# A nanobody against a cupin domain protein

A glycine in a surface loop is the landmark of this site on a cupin domain-containing protein from Actinomycetes. Having no side chain, it leaves its backbone open to a binder, here a 117-residue nanobody. The effects on binding described below are estimated from computed structures, and none has been tested by experiment.

Target sequence: MAGTHKKPEELDTELTGGIKSGGEEWGEFTVRYVEVPAGTDVTPLLKGMPGDLCQCPHWGLMLKGEMWQRYADGSEMVTREGELFYWPPGHTGINHVDATFIEFSPTTDLRPVIEHMARLLE

Starting nanobody: QVQLQESGGGLVQPGGSLRLSCAASGFTFSKFVFRWYRQAPGEEREFVAFIWAGDGTTNYADSVKGRFTISRDNGKNTLYLQMNSLKPEDTAVYFCVAAGLRVPESWGQGTQVTVSS

Modelled complex:
Amino acid sequence: MAGTHKKPEELDTELTGGIKSGGEEWGEFTVRYVEVPAGTDVTPLLKGMPGDLCQCPHWGLMLKGEMWQRYADGSEMVTREGELFYWPPGHTGINHVDATFIEFSPTTDLRPVIEHMARLLE
Amino acid sequence: QVQLQESGGGLVQPGGSLRLSCAASGFTFSKFVFRWYRQAPGEEREFVAFIWAGDGTTNYADSVKGRFTISRDNGKNTLYLQMNSLKPEDTAVYFCVAAGLRVPESWGQGTQVTVSS
């Protein structure tokens, strides 16, 4: 089984409600390159998921800007440019400035979330 | 092809109000996320307001919360931005943006808002 390597921006991307993301399945994880325009709030696109939140954990690196994660208990965290992150299940995301990050997520957890968001925009 | 046309900009005194409109054509309006952005000369574009046309959920930049209201009329394929209690720092070109599934974002050409005594 051969490894792979590529620059994040070489991933083939799609648009979902203005979020530009591209990903590949690397083993049991999907790696994504994600661009989120300022003023994105993913919360309405998560309605209908368990808890109306994203239950997929994410690991990654913030390349540009920052993202705010909000959890069911009302807690918030902000991930800023240059930081590694772990976003546990049960979050929603919002950003106030353009943000770009690399994200690794278990494919079986990620696929239902992506399909759900697309379904609301079909 | 999604097409957007803003209108309603103009000159207004501080404390005044304006209502911007964004007429949309060429798509199923309720399937899109819409945003208003603004850009002052020499500055980067700034997020103002967000609405999902599907369920009407909204979000706002902190600088405009309580003063601006984004809304839509799905029957008229029109997005609105009601701007109250205007301040000189609200002076900018305002753009509406539509974002859907697997299509490029569509931007209007902008409408100028000037808040000055």

Residues are numbered sequentially along each chain, without an antibody numbering scheme. The landmark is the target's Gly17, approached by two of the nanobody's three binding loops, CDR1 and CDR3. CDR2 lies against helical target residues, including Pro44 and Leu45, while the framework meets the target's Ala38 and Gly39. Each candidate makes one substitution in the best design so far and is compared with that design.

## CDR3 along the target's glycine loop

The first candidate is Leu101→Trp. The binder's Leu101 rests against the target's Thr16, Ala118, Leu121 and Glu122. The variant is thought to leave the nanobody less able to bind, and it is set aside. Modeling gives no reliable placement on the target. The broad, rigid indole may fit poorly in a space that accommodates leucine.

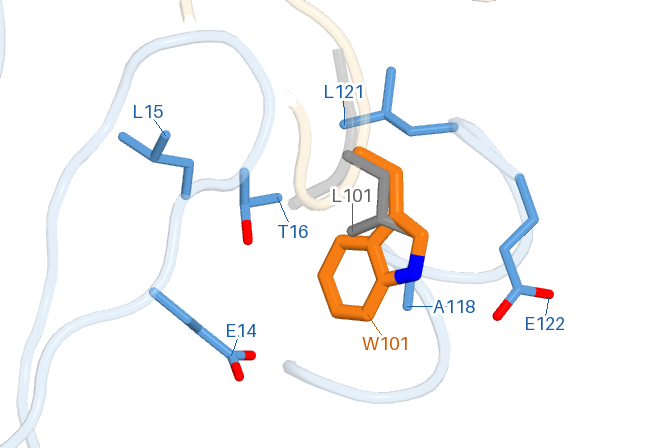
Leu101→Trp near the target's Thr16, Ala118, Leu121 and Glu122, with the old side chain in gray, the new one in orange and target residues in blue. Dashes in these pictures mark polar contacts in a single prediction; a bond that most other predictions lack is treated as absent in the text.

Ala99→Ser adds a hydroxyl to a small CDR3 side chain that touches the target's Gly17. Introducing it is predicted to leave binding about the same, so alanine stays. Serine makes the same contact and gains no hydrogen bond to the target, which suggests that the hydroxyl fits but contributes little.

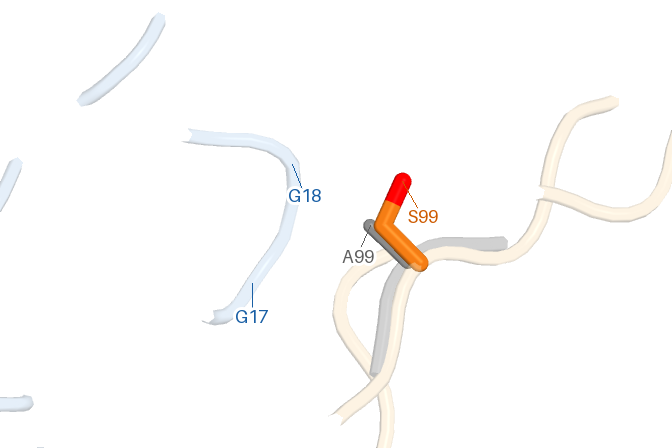
Ala99→Ser beside the target's Gly17 and Gly18.

Next door, Gly100→Asp changes a binder residue whose backbone hydrogen-bonds to the backbone of the target's Gly17. The predicted consequence is greatly weakened binding, and glycine is retained. The variant finds no dependable pose. Where two backbones meet so closely, there may be no room for a side chain, although the new charge could also matter.

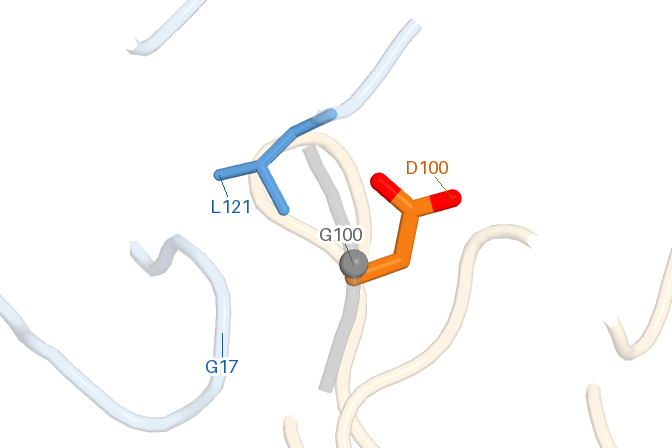
Gly100→Asp with the target's Gly17 and Leu121.

## CDR2 away from the contact surface

Ala53→Gly removes a methyl group from a CDR2 residue that makes no consistent contact with the target. The modeled grip tightens, and this candidate becomes the best design so far. Gly53 has no steady contact either, but the binder's Asn59 gains a hydrogen bond to the target's Asp41. A more flexible loop may settle more comfortably, though the contacts do not establish how.

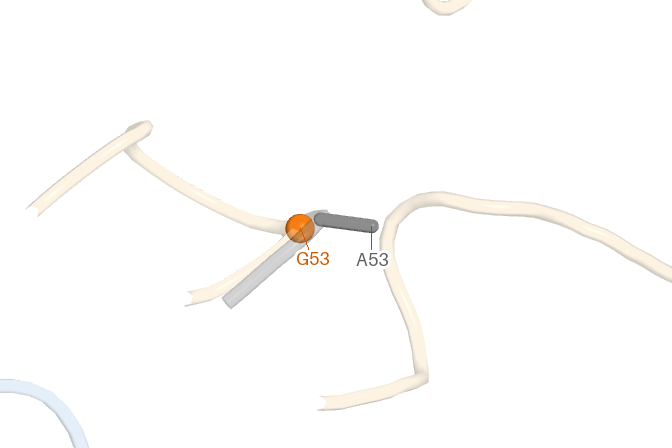
Ala53→Gly, with no target residue close enough to be drawn.

## CDR3 backbone contacts and their neighbors

With Gly53 in place, Gly100→Ser puts a small, neutral side chain on the binder residue that pairs with the backbone of the target's Gly17. This variant is thought to be far less able to bind and is dropped. Its position on the target is uncertain. Since serine is uncharged, charge alone is unlikely to explain the sensitivity of this position.

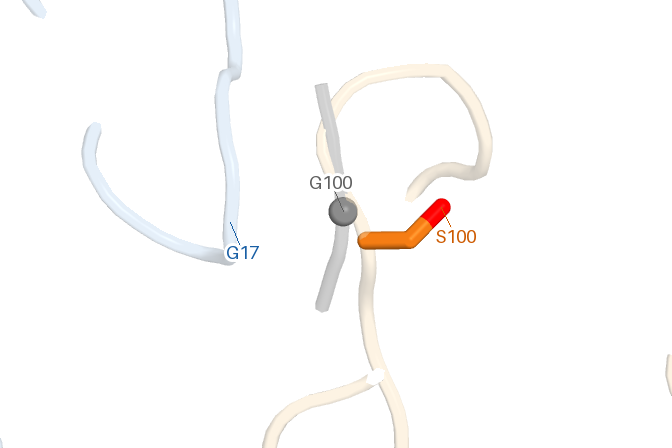
Gly100→Ser next to the target's Gly17.

Ala99→Ser is now tried in the Gly53 background, where the binder's alanine still touches the target's Gly17. Introducing serine is again expected to leave binding essentially intact, and the best design so far is unchanged. The Gly17 contact persists, consistent with serine being a close match for alanine in size.

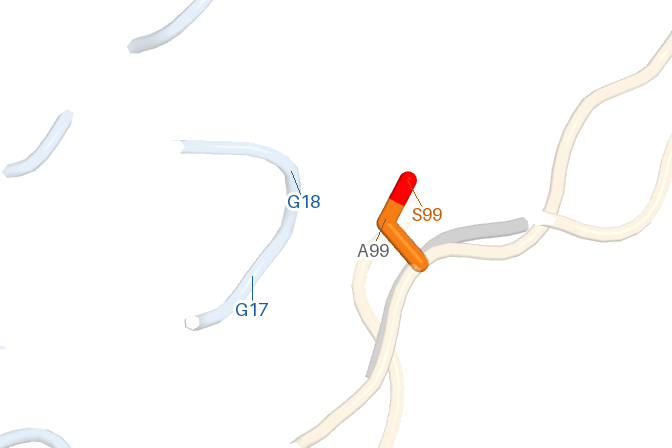
Ala99→Ser in the Gly53 design, near the target's Gly17 and Gly18.

Arg102→Tyr replaces a charged CDR3 side chain with an aromatic one. In the current design, the arginine lies against the target's Glu14 and forms a salt bridge with it, while its backbone hydrogen-bonds to that of the target's Leu15. The computed consequence is much weaker binding, so arginine stays. Tyrosine keeps the packing and the backbone bond but cannot make the salt bridge, and the bond between binder Asn59 and target Asp41 also disappears. Losing the charge pair is a likely cause.

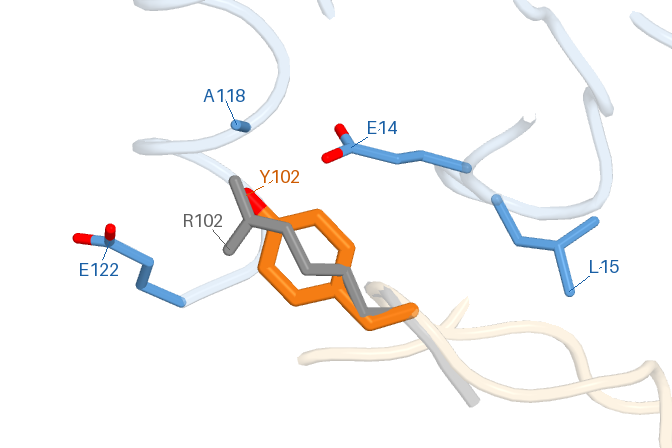
Arg102→Tyr among the target's Glu14, Leu15, Ala118 and Glu122.

Gly100→Arg places a long, positive side chain at the binder's backbone contact with the target's Gly17. The predicted grip loosens sharply, and the candidate is discarded. The backbone hydrogen bond survives in this model, so its presence is evidently not enough. Glycine may allow a close approach, or a backbone conformation, that other residues adopt only with strain.

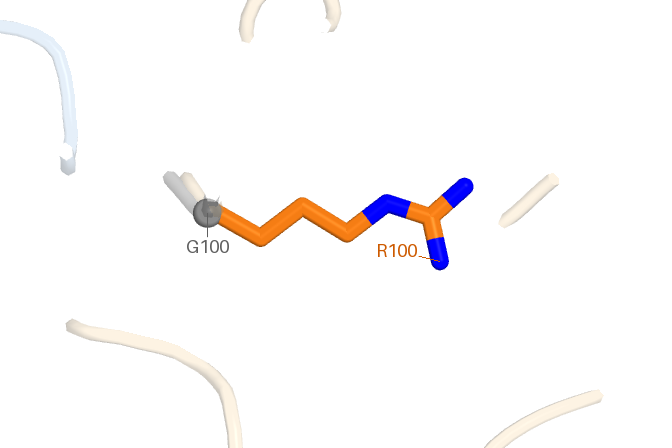
Gly100→Arg, with no target residue near enough to appear.

## The central surface and its edges

Phe50→Asn changes a CDR2 ring that lies against the target's Asp41 and Pro44. The variant is thought to leave the nanobody much less able to bind, and phenylalanine is kept. No convincing complex emerges. A short, polar amide probably cannot replace the broad surface that the ring presents to the target.

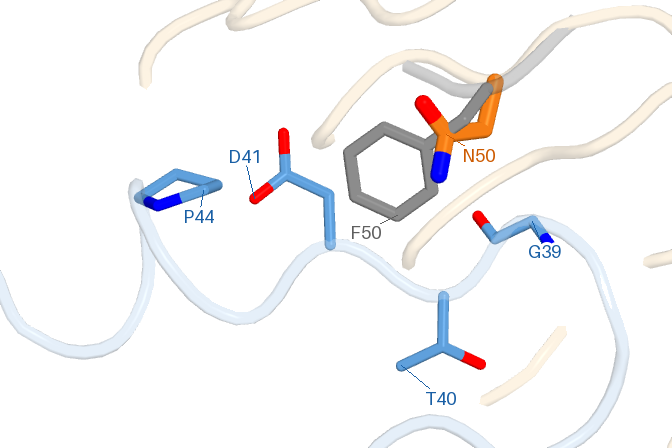
Phe50→Asn, laid onto the earlier design's pose, with the target's Gly39, Thr40, Asp41 and Pro44.

Arg102→Ser shortens the binder residue that forms a salt bridge with the target's Glu14 and a backbone bond with its Leu15. Introducing serine is predicted to lower binding greatly, and it is not adopted. The nanobody can no longer be placed with confidence. Serine and tyrosine differ widely in size, yet both lack a positive charge, which supports a role for the pairing with Glu14.

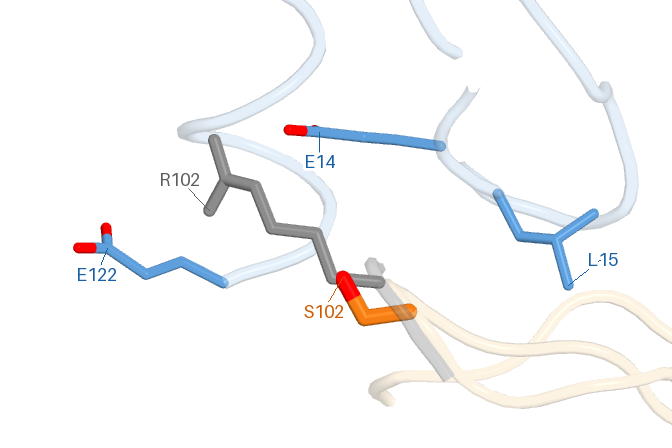
Arg102→Ser near the target's Glu14, Leu15 and Glu122.

Trp52→Phe reduces the size of a CDR2 aromatic that covers the target's Pro44, Leu45, Leu120 and Leu121. The expected consequence is strengthened binding, and Phe52 joins Gly53 in the best design so far. The smaller ring gives up Leu120 but keeps the other contacts. It may seat more easily in this hydrophobic patch, showing that touching more residues need not mean fitting better.

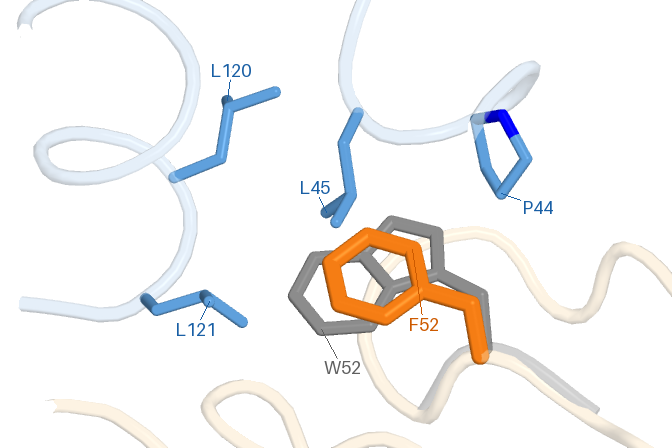
Trp52→Phe against the target's Pro44, Leu45, Leu120 and Leu121.

In CDR1, Lys31→Met exchanges a charged side chain for a neutral one of similar length. The lysine lies along the target's Leu121 and Glu122 and hydrogen-bonds to the backbone of Glu122, the last residue of the chain shown. The modeled grip loosens markedly, so lysine remains. Methionine preserves the packing but loses the hydrogen bond. Elsewhere, binder Leu101 slips off target Leu121, while binder Glu105 comes against target Gly18. The lysine's amino group probably helps secure this acidic end of the target.

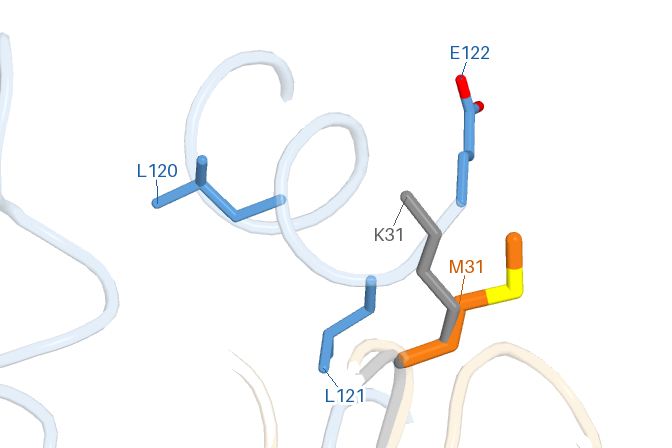
Lys31→Met beside the target's Leu120, Leu121 and Glu122.

## CDR3 and CDR1 around Gly17 and Gly18

Ala99→Glu puts a longer, acidic side chain where the binder's alanine touches the target's Gly17. This variant is thought to be less able to bind and is not carried forward. Glutamate keeps that contact, reaches the target's Gly18 and hydrogen-bonds to its backbone, and binder Pro104 now meets target Leu15. These gains may be outweighed by crowding or by the cost of partly burying a charge.

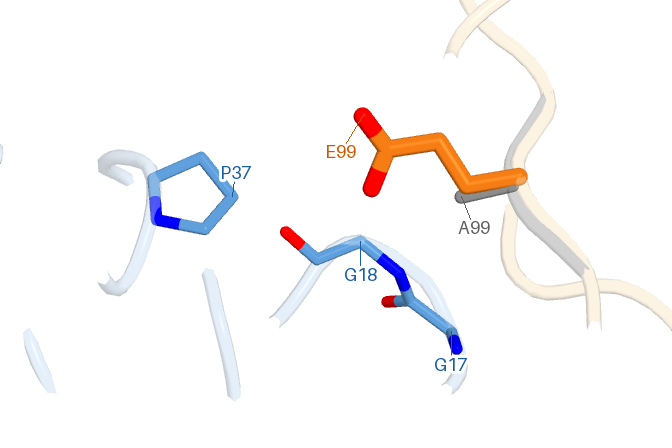
Ala99→Glu with the target's Gly17, Gly18 and Pro37.

Ala99→Lys brings the opposite charge to the same binder position against the target's Gly17. Introducing lysine is expected to lower binding severely, and alanine is again retained. The model yields no trustworthy pose. With serine tolerated and long side chains of either charge disfavored, this spot appears to suit a small, neutral residue.

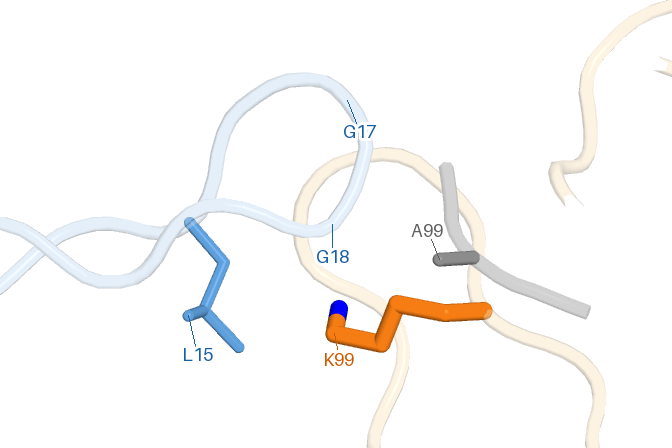
Ala99→Lys near the target's Leu15, Gly17 and Gly18.

Val103→Leu slightly enlarges a CDR3 side chain that only grazes the target's Leu15. The predicted consequence is roughly preserved binding, and valine stays. Leucine makes an equally faint contact, so the position probably lies too far toward the edge for this modest change to matter.

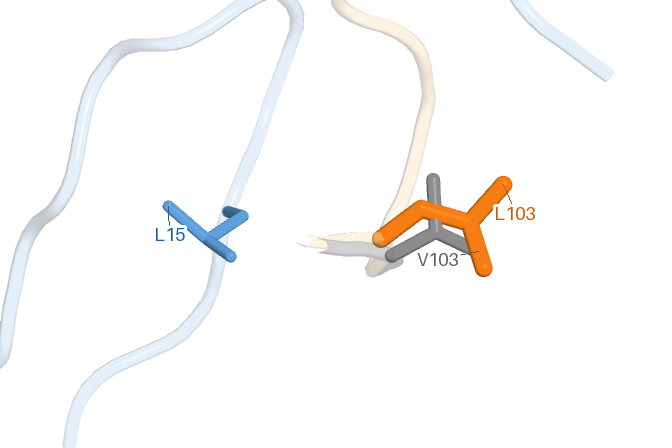
Val103→Leu beside the target's Leu15.

Val33→Phe enlarges a CDR1 side chain that sits against the target's Gly17. The computed grip tightens, making this the best design so far, with Gly53 and Phe52 retained. The new ring keeps Gly17 and also reaches the target's Leu45. The binder's Phe50 leaves the target's Pro44 and gains contact with its Gly39 and Thr40. Phe33 plausibly fills space between the glycine loop and the hydrophobic patch that valine cannot span.

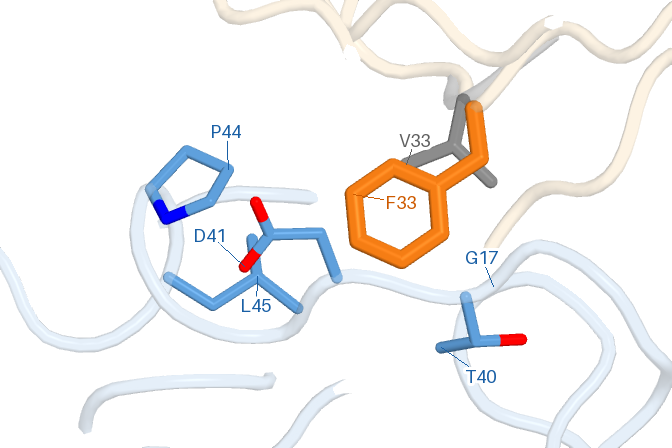
Val33→Phe among the target's Gly17, Thr40, Asp41, Pro44 and Leu45.

Glu105→Ile makes an acidic CDR3 residue hydrophobic. In the current design, the glutamate only brushes the target's Gly18 and Pro37. The variant is thought to leave the nanobody far less able to bind, and it is set aside. Isoleucine sits more firmly on Gly18, and binder Arg35 gains a hydrogen bond to the backbone of target Ala38, while binder Phe47 loses target His96. These shifts do not readily explain so large an effect. The glutamate may help organize the nanobody's own surface.

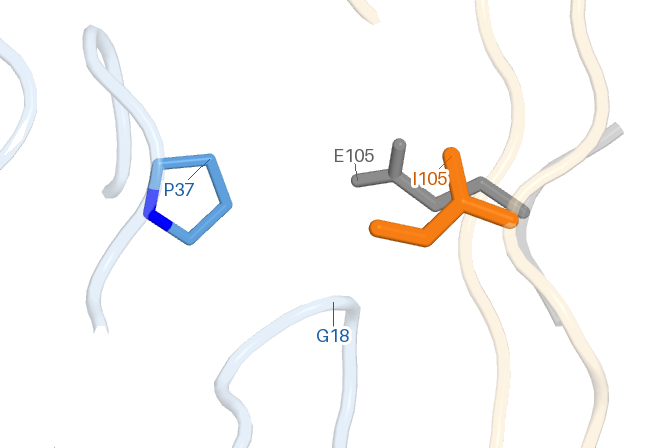
Glu105→Ile near the target's Gly18 and Pro37.

Gly100→Ser is next tried alongside Phe33 and Phe52, again at the binder's backbone bond to the target's Gly17. Introducing serine is predicted to lower binding greatly, so glycine stays. This time the bond is present, but neighboring contacts change. Binder Arg35 loses its hydrogen bond to the Gly17 backbone and comes against target Gly39. The binder's Phe50 and Leu101 lose the target's Thr40 and Glu122, respectively. Even a small side chain here seems to disturb the wider fit.

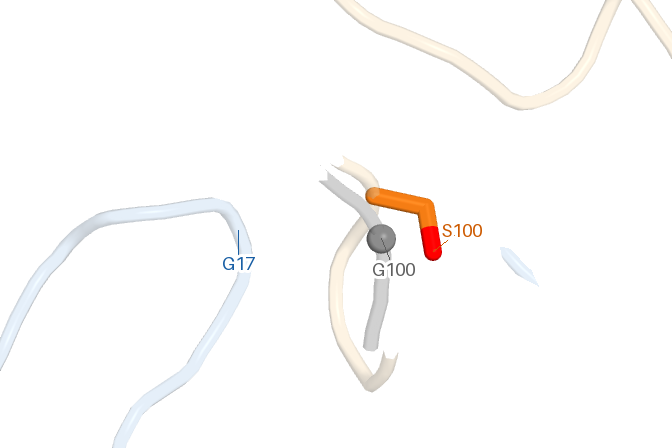
Gly100→Ser in the Phe33 design, beside the target's Gly17.

## CDR2 on the hydrophobic patch

Phe52→Ile substitutes a branched aliphatic side chain for the binder's ring on the target's Pro44, Leu45 and Leu121. The modeled consequence is much weaker binding, and phenylalanine is kept. The variant has no well-defined pose. Hydrophobicity alone seems insufficient, since isoleucine lacks the flat face and reach that phenylalanine and tryptophan share.

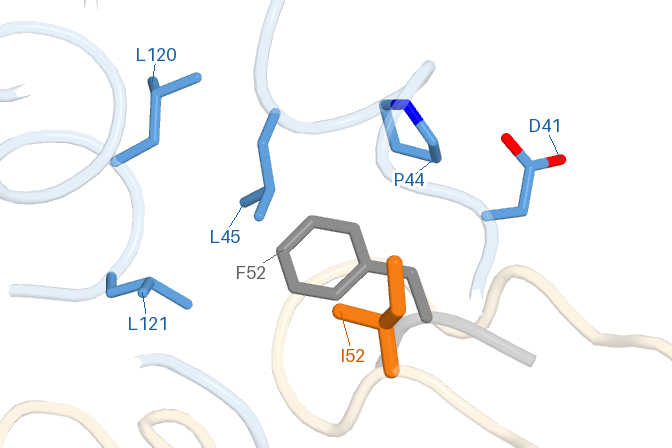
Phe52→Ile with the target's Asp41, Pro44, Leu45, Leu120 and Leu121.

## What the target asks of a binder

The best design overall carries Val33→Phe, Trp52→Phe and Ala53→Gly. It is predicted to bind far better than the starting nanobody, and its interface is modeled with confidence.

Final nanobody: QVQLQESGGGLVQPGGSLRLSCAASGFTFSKFFFRWYRQAPGEEREFVAFIFGGDGTTNYADSVKGRFTISRDNGKNTLYLQMNSLKPEDTAVYFCVAAGLRVPESWGQGTQVTVSS

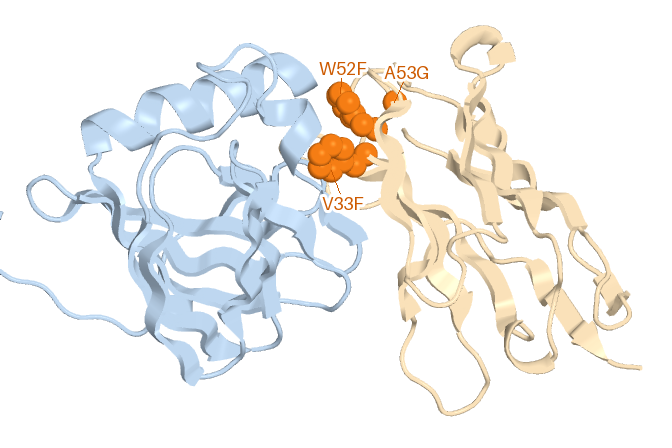
The whole final complex, with the target in pale blue, the binder in pale orange and the side chains that differ from the start as orange spheres.

At the target's Gly17, the predictions favor a close backbone approach, with glycine at binder position 100 and a small, neutral residue at 99. Across the neighboring surface they favor aromatic rings: binder Phe33 spanning target Gly17 and Leu45, Phe50 over target Gly39 to Asp41, and Phe52 on target Pro44, Leu45 and Leu121. Leucine is preferred to tryptophan at binder position 101, and glycine to alanine at 53, probably for an indirect reason.

At the edges, the predictions favor positive side chains, with binder Arg102 paired to target Glu14 and Lys31 bonded to the backbone of target Glu122. The binder's Arg35, Tyr37, Asp55 and Asn59 supply further polar contacts, and Phe47 and Thr57 add packing, although none of these is tested by substitution.

The changes to avoid in the binder, on these predictions, are adding a side chain at 100, placing a long, charged one at 99, removing the ring at 50 or 52, and removing the charge at 31, 102 or the lightly contacting 105.